# Shaping a minibinder against a Penicillium ketoreductase domain

A site built from strands, helices and loops poses two chemical problems at once. Nonpolar side chains need a close fit to exclude water, while polar groups that lose their water need new partners. Here the site belonged to a ketoreductase (KR) domain-containing protein from Penicillium, possibly a single domain of it, and the binder was an 80-residue miniprotein.

Target sequence: MVLSKPDDAPVQKLFDLTGKVVAITGGGRGIGLAVATAYAEAGAKIALLYRTTATTPKTTEELACKYQAQARAYQADVTKPEKISMAINTVAEDFG

Starting binder: SKIDKKKLMVMNMDDVDEDATEEEVEKIVKKVLKRAGGVSKKKMKRAMKEVRKEYKKYGKKDPKGIAKIFLAAMQAALED

Backbone model:
């Protein structure tokens, strides 16, 4: 079944986050993935930062394809501020 | 300084469990909306009311329910 609930106001048109970039740690599972999905639907560009969740790159590609969105996975030790800062710099370069 | 990197919405979801309390969900939604920008105090209050309403429906047992709460809160915050 691919028929979705009413599309008279898709999330992108209601919220329109086009031009915004969202970096999400923990986005490979659970609530983080659900939030990333909602933001991709709203038109945001998605950077999924992960440390160990190996499925994150595949999940990110699936998001990008499904919503025709820019989405990239970045492996980084998100518990270390310097590593997060480096990853954020790369995100800004990739999405800028 | 002029680095647009600070305009990135950064959300740390590593510590958010499926059994997050309503208060924890509210904190996350506030962080997200503040980083998205353009959300007045009135819109923020409306978004928080929507979080509480939707949390009663889905609670802390369903990550897809949490995503619906975020979507509903964003919708309430961005309506003019």
């Amino acid at each position: 079944m691919v028929l979705s609930k009413p599309d008279d106001a898709p999330v992108q048109k209601l919220f329109d986050l086009t031009g915004k970039v969202v970096a999400i740690t923990g986005g490979g599972r659970g609530i983080g993935l659900a939030v990333a999905t909602a933001y991709a639907e709203a038109g945001a560009k998605i950077a999924l930062l992960y440390r160990t969740t190996a499925t994150t790159p595949k999940t990110t590609e699936e998001l990008a394809c499904k919503y025709q969105a820019q989405a990239r996975a970045y492996q980084a030790d998100v518990t270390k501020p310097e590593k997060i800062s480096m990853a954020i710099n790369t995100v800004a370069e990739d999405f800028g | 300084s002029k680095i647009d990197k600070k305009k990135l919405m950064v959300m740390n979801m590593d510590d958010v469990d499926e059994d997050a309390t309503e208060e924890e969900v509210e904190k996350i939604v506030k962080k997200v909306l503040k980083r998205a920008g353009g959300v007045s105090k009135k819109k923020m209050k409306r978004a928080m009311k929507e979080v509480r309403k939707e949390y009663k429906k889905y609670g802390k047992k369903d990550p897809k329910g949490i995503a619906k709460i975020f979507l509903a809160a964003m919708q309430a915050a961005l309506e003019d």

Every structure and outcome here was computed, with no assay behind any verdict. Each design was made from the best one so far, called the baseline, and compared with it.

## Design 1

Changing binder proline 63 to leucine was predicted to be neutral. Leucine offered the third helix a larger nonpolar side chain, but neither version could be placed reliably on the target, so there were no contacts to compare. The starting binder remained the baseline.

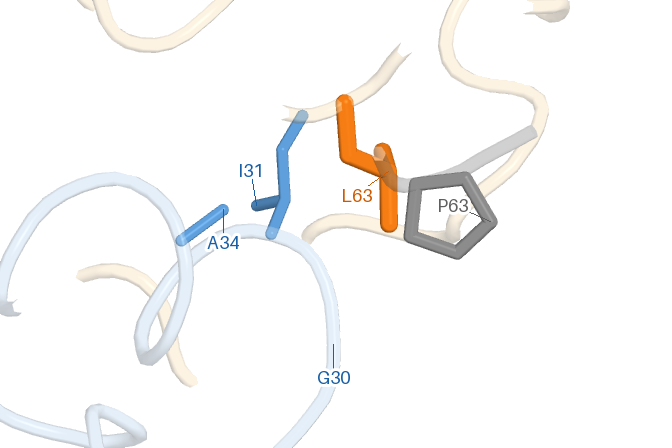
Proline 63 to leucine near target Gly30, Ile31 and Ala34, with the old side chain gray, the new one orange and the target's residues blue. Dashes in these pictures mark polar contacts in a single prediction; a bond that most other predictions lack is treated as absent in the text.

## Design 2

Lysine 7 to aspartate, with glutamine 75 to lysine, was predicted to strengthen binding. A well-defined complex now appeared. In a binder loop, Asp7 formed a salt bridge with target Lys20 and a backbone hydrogen bond with target Val21, while binder Lys75 had no consistent partner. Reversing the charge beside Lys20 plausibly turned repulsion into attraction, although neither change was tested alone. Both entered the baseline.

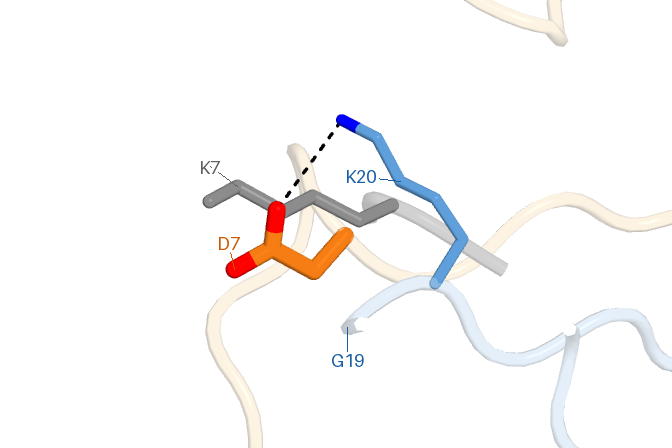
Lysine 7 to aspartate near target Gly19 and Lys20, with the old binder laid onto the new pose.

## Design 3

Isoleucine 3 to leucine, lysine 6 to glutamate and isoleucine 66 to threonine left predicted affinity about the same. Binder Leu3 still lay against target Val21 and Ala92, but lost Phe95 and the backbone bond to Ala92. Binder Lys2 also parted from target Ala92 and Glu93. Position 6 still grazed target Lys20, and position 66 still met target Ile31. The binder's N-terminal contacts seemed to tolerate some loosening. The baseline stood.

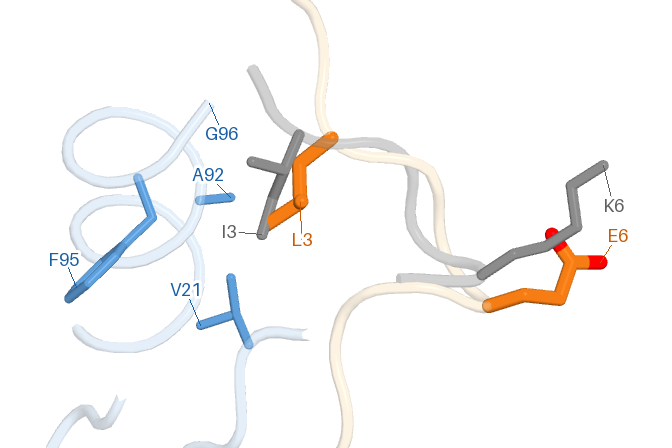
Isoleucine 3 to leucine and lysine 6 to glutamate, with target Val21, Ala92, Phe95 and Gly96.

## Design 4

The predicted effect of aspartate 14 to glutamate and lysine 64 to arginine was neutral. The longer acid in the binder loop kept its hydrogen bond to the backbone of target Gly26, gave up Thr25 and reached Val78, apparently an even trade. Position 64 had no regular target contact with either side chain. Neither change was kept.

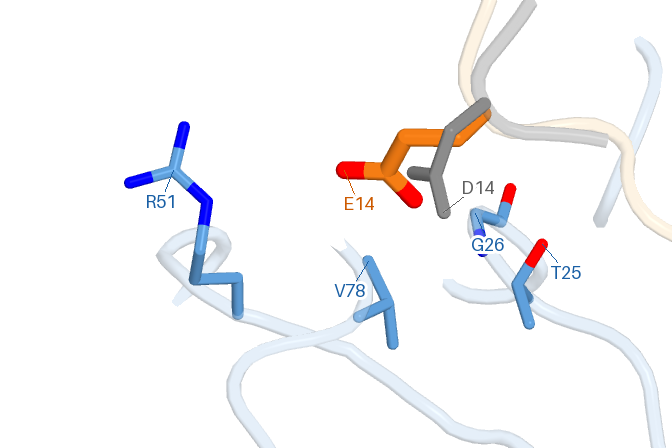
Aspartate 14 to glutamate, with target Thr25, Gly26, Arg51 and Val78.

## Design 5

Serine 1 to glutamine and aspartate 7 to proline were predicted to weaken binding, and the complex became uncertain. Binder Ser1 had only brushed the target, whereas Asp7 had held target Lys20 and Val21. Proline has neither a charge nor a backbone NH, making it the likelier cause. The baseline was retained.

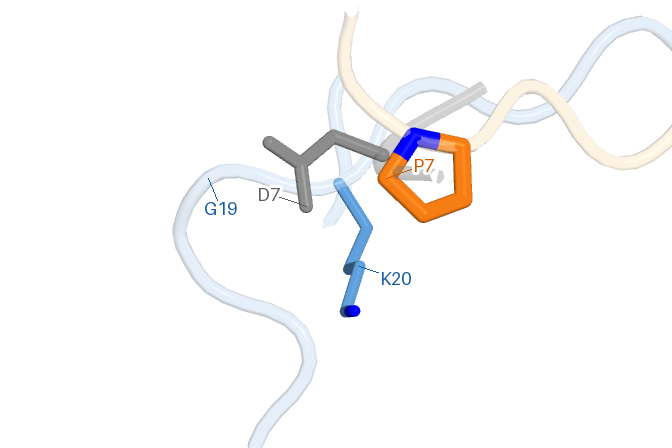
Aspartate 7 to proline near target Gly19 and Lys20.

## Design 6

Predicted affinity was lower with valine 10 to tryptophan and methionine 13 to glycine. No dependable binding mode remained. Binder Val10, in the strand, had rested on target Ile88. Binder Met13 had bonded to target Thr25 through its backbone while its side chain lay among Ile24, Gly32 and Val35. Tryptophan may have crowded one spot while glycine emptied the other. Both were discarded.

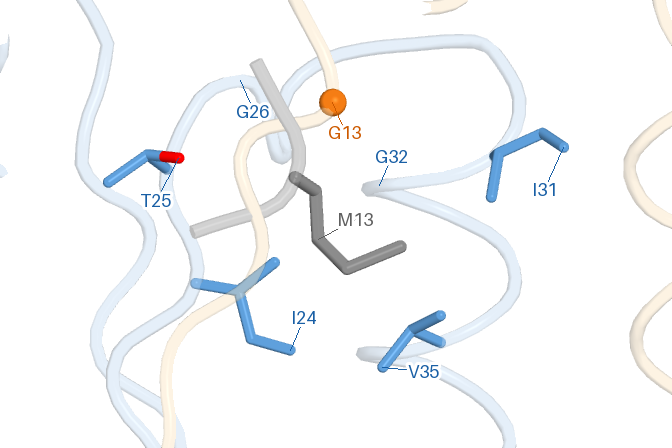
Methionine 13 to glycine, with target Ile24, Thr25, Gly26, Ile31, Gly32 and Val35.

## Design 7

With leucine 33 to asparagine and phenylalanine 70 to histidine, the design was expected to be a weaker binder. Its placement was again unresolved. Binder Phe70 had covered target Val35, a surface probably less suited to polar histidine. Binder Leu33 had no stable target contact, but asparagine could have unsettled the first helix. The baseline did not change.

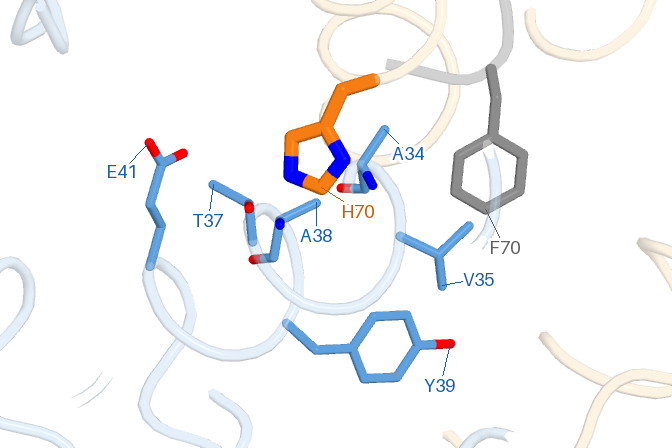
Phenylalanine 70 to histidine near target Val35, Ala38 and Tyr39, with the variant laid onto the earlier design's pose.

## Design 8

Aspartate 14 to glutamate, this time alone, was predicted to be neutral. Binder Glu14 bonded to target Thr25 through its backbone, kept the Gly26 bond and touched Val78, while binder Met9 lost target Lys20. As in design 4, the extra methylene rearranged contacts without an evident benefit, so the baseline kept aspartate.

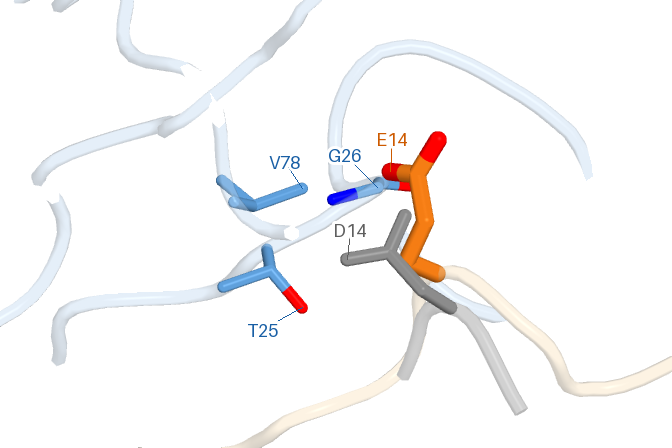
Aspartate 14 to glutamate beside target Thr25, Gly26 and Val78.

## Design 9

Aspartate 14 to serine, aspartate 17 to serine and proline 63 to lysine were together predicted to be beneficial. Binder Ser14 kept a hydrogen bond to target Thr25 and added a backbone pairing with it, though the Gly26 bond disappeared. Positions 17 and 63 had no persistent target contacts before or after. A neutral hydroxyl may be easier to bury than a carboxylate, but the gain could not be assigned to one change. All three joined the baseline.

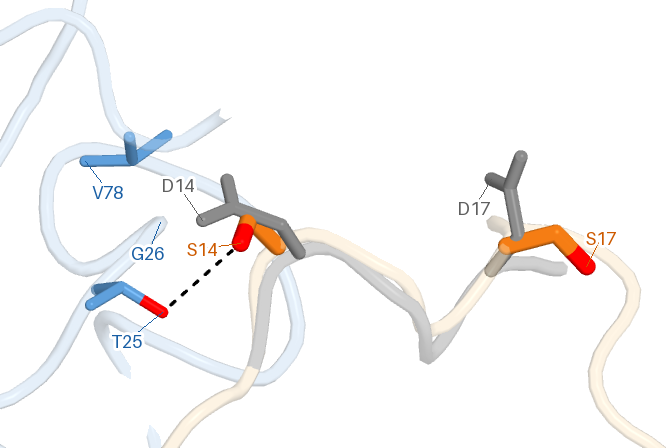
Aspartate 14 to serine and aspartate 17 to serine, with target Thr25, Gly26 and Val78.

## Design 10

Methionine 9 to leucine and lysine 68 to isoleucine were predicted to strengthen binding greatly. Like methionine, binder Leu9 paired its backbone with target Val21 and Ala23 and leaned on Val22. Binder Ile68 stayed clear of the target, so local contacts did not explain the gain.

The binder as a whole shifted, however. Its Met11 gained target Val22 and Val35, and its Lys63 gained target Gly30. Binder Val32 left target Val35 and Tyr39, and binder Glu18 lost a salt bridge to target Arg29. The pair may have seated the strand and third helix better, and both were carried forward.

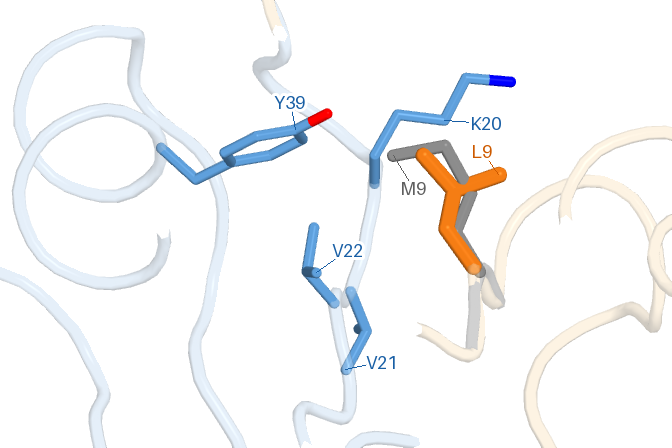
Methionine 9 to leucine, with target Lys20, Val21, Val22 and Tyr39.

## Design 11

The predicted effect of aspartate 7 to glutamate and alanine 72 to glycine was strongly negative. Binder Glu7 kept the backbone bond to target Val21 but lost the Lys20 salt bridge, suggesting that reach mattered as well as charge. Binder Gly72 only skimmed target Phe15, where alanine had sat snugly, and glycine may also have loosened the helix. Neither was adopted.

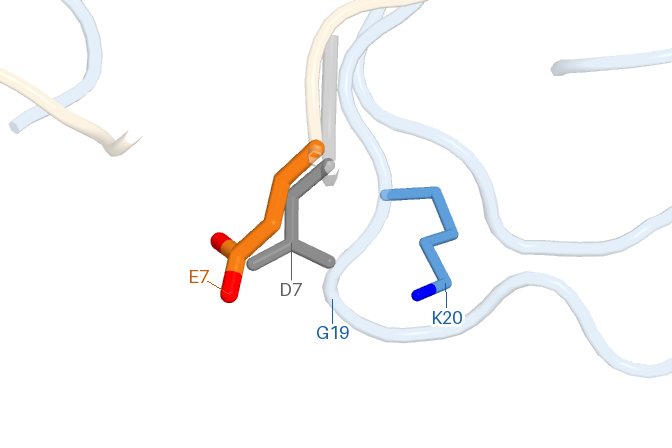
Aspartate 7 to glutamate near target Gly19 and Lys20.

## Design 12

Leucine 8 to glutamate and lysine 63 to glycine gave much lower predicted affinity, with no trustworthy complex. Binder Leu8 had lain on target Val21, where a carboxylate would probably be poorly solvated. Glycine removed the side chain with which binder Lys63 had met target Gly30 and Ile31. Either could have contributed, and the baseline stood.

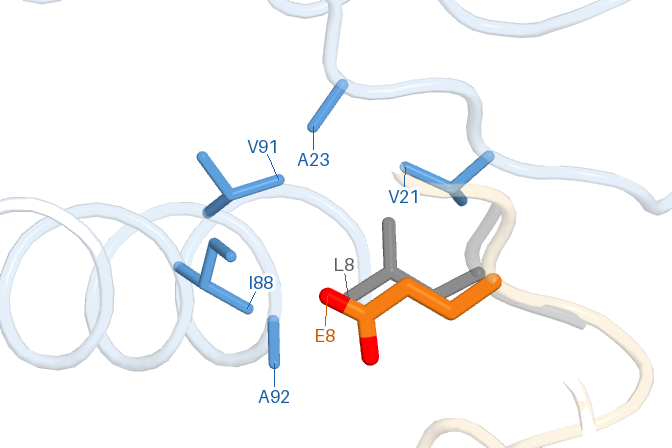
Leucine 8 to glutamate, with target Val21, Ala23, Ile88, Val91 and Ala92.

## Design 13

Lysine 2 to methionine, methionine 11 to glutamine and phenylalanine 70 to methionine were predicted to be highly deleterious. Binder position 2 kept its contacts, and position 70 lost only a glancing one with target Val35. Binder Gln11 preserved the backbone bonds to target Ala23 and Thr25 and gained a hydrogen bond to Tyr39, but withdrew from Val22 and Val35. That bond may have been poor compensation for the lost nonpolar contact. All three were dropped.

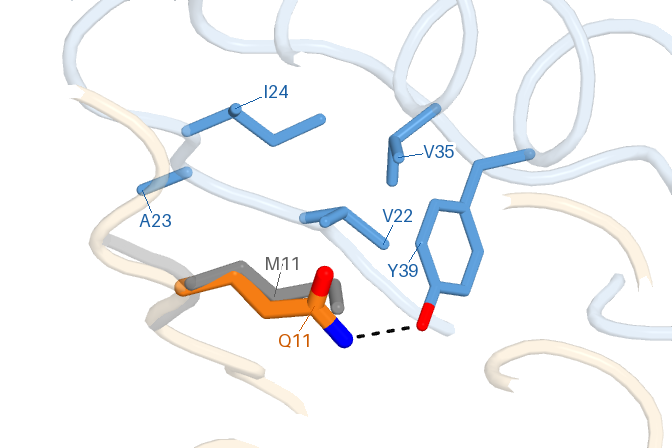
Methionine 11 to glutamine, with target Val22, Ala23, Ile24, Val35 and Tyr39.

## Design 14

Valine 16 to isoleucine made little difference to predicted affinity. Both versions of this binder loop residue rested against target Ile31, and the added carbon found no new partner. Valine stayed in the baseline.

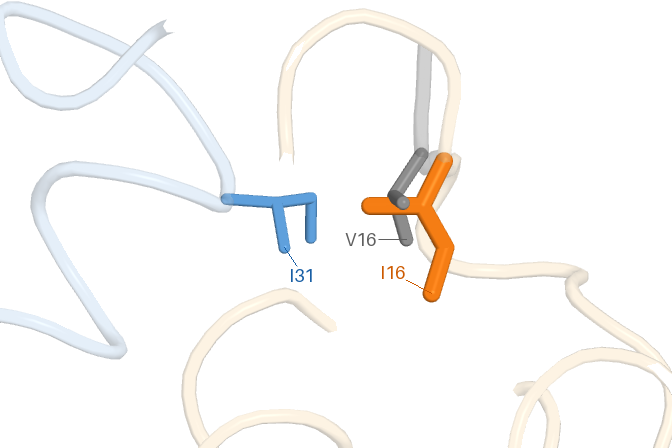
Valine 16 to isoleucine beside target Ile31.

## Design 15

Valine 16 to leucine, with leucine 71 to valine, gave higher predicted affinity. Binder Leu16 touched target Ile31 only lightly. Binder Val71 kept target Phe15 and Tyr39, lost Val11 and Leu17, and gained Ala38, while binder Met11 lost target Val35. The shorter side chain may have let the third helix settle closer, but the contacts gave no clear explanation. Both changes entered the baseline.

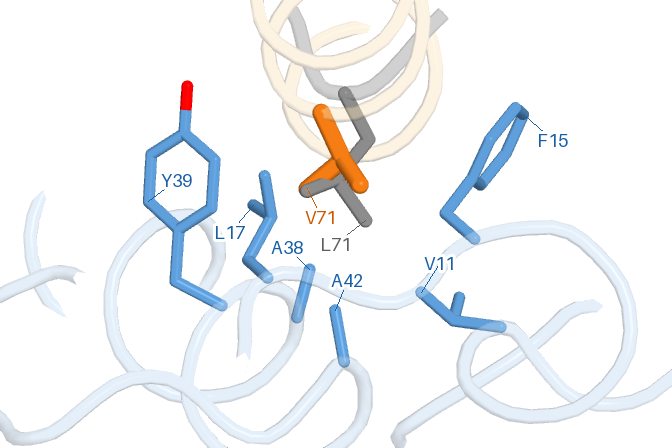
Leucine 71 to valine, with target Val11, Phe15, Leu17, Ala38, Tyr39 and Ala42.

## Design 16

Valine 10 to alanine and leucine 78 to lysine were predicted to weaken binding sharply, leaving the arrangement undefined. Alanine shortened the binder side chain that had reached target Ile88. Binder Leu78 had lain along target Lys20, so lysine there may have brought like charges together. The baseline was unchanged.

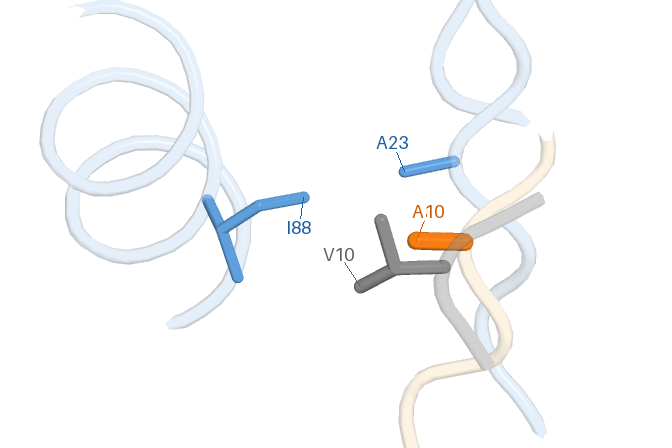
Valine 10 to alanine near target Ala23 and Ile88.

## Design 17

A much weaker binder was expected from leucine 8 to serine and tyrosine 58 to lysine. The binder could no longer be positioned with confidence. Its Tyr58 had made no lasting target contact, though it may have supported the fold. As in design 12, a polar residue replaced the leucine covering target Val21, suggesting a need for nonpolar bulk there. Both changes were set aside.

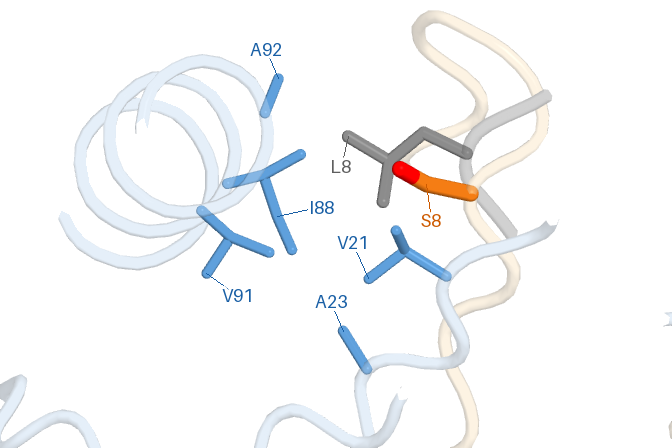
Leucine 8 to serine, with target Val21, Ala23, Ile88, Val91 and Ala92.

## Design 18

On its own, lysine 64 to arginine had a positive predicted effect. Binder Lys64 had leaned on target Leu3, whereas Arg64 formed a salt bridge with target Glu41, probably helped by its longer reach and broad guanidinium group. The same change had found no partner in design 4, so the intervening changes may have brought Glu41 within range. Arg64 joined the baseline.

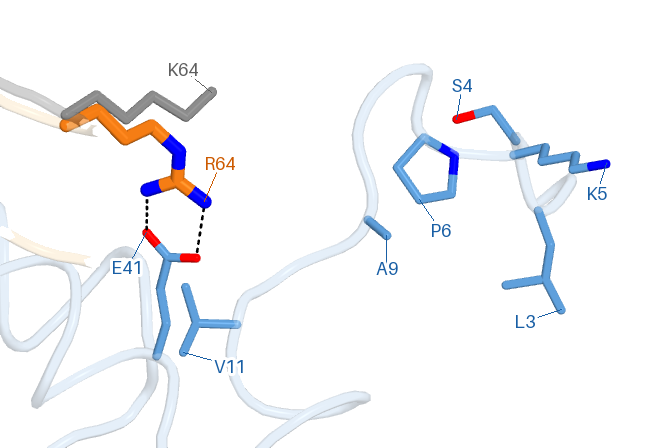
Lysine 64 to arginine, with target Leu3, Val11 and Glu41.

## Design 19

Leucine 9 to tryptophan was predicted to be strongly deleterious. Binder Trp9 kept the backbone bonds to target Val21 and Ala23, but left Val22 for Leu17 and Lys20. Farther away, binder Ser14 lost its hydrogen bonds to target Thr25 and Gly26, and binder Lys63 lost target Gly30. The ring was probably too bulky to fit without disturbing the wider interface. Leucine was retained.

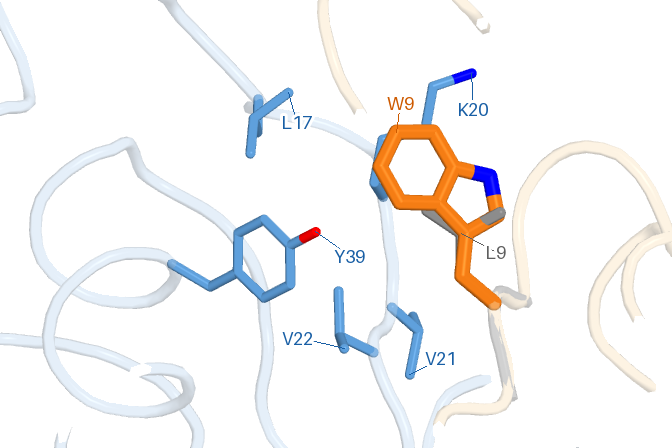
Leucine 9 to tryptophan, with target Leu17, Lys20, Val21, Val22 and Tyr39.

## The resulting binder

Design 18 was the best overall, with a confidently modelled interface and far higher predicted affinity than the start. It carried the changes from designs 2, 9, 10, 15 and 18.

Final sequence: SKIDKKDLLVMNMSDLSEDATEEEVEKIVKKVLKRAGGVSKKKMKRAMKEVRKEYKKYGKKDKRGIAIIFVAAMKAALED

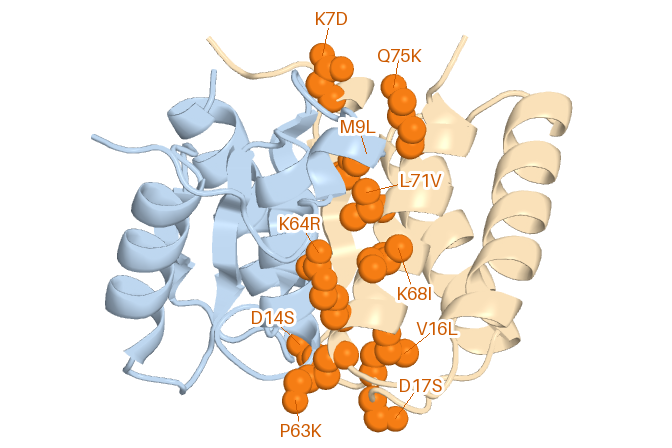
The final complex, with the target pale blue, the binder pale orange and the side chains that differ from the start as orange spheres.

## What this target wants

The predictions favored a binder strand and its flanking loops paired, backbone to backbone, with target Val21, Ala23 and Thr25. Moderate nonpolar side chains lined this stretch: binder Leu8 on target Val21, Leu9 on Val22, Val10 on Ile88, Met11 on Val22 and Tyr39, and Met13 among Ile24, Gly32 and Val35.

The binder's third helix supplied a second, largely nonpolar surface. Its Lys63, Ile66 and Ala67 covered target Gly30, Ile31, Ala34 and Val35, while its Phe70, Val71 and Ala72 covered the patch formed by target Phe15, Ala38 and Tyr39. At the margins, the models favored a short acid at binder position 7 for target Lys20, arginine at 64 for target Glu41, and serine at 14 beside target Thr25.

The clearest thing to avoid was tryptophan at binder position 9. Evidence from combined changes also argued against polar residues at 8, 11 and 70, much larger or smaller side chains at 10, glycine at 13, 63 or 72, proline or glutamate at 7, and lysine at 78. Of the changes kept, only arginine 64 was shown to raise predicted affinity by itself.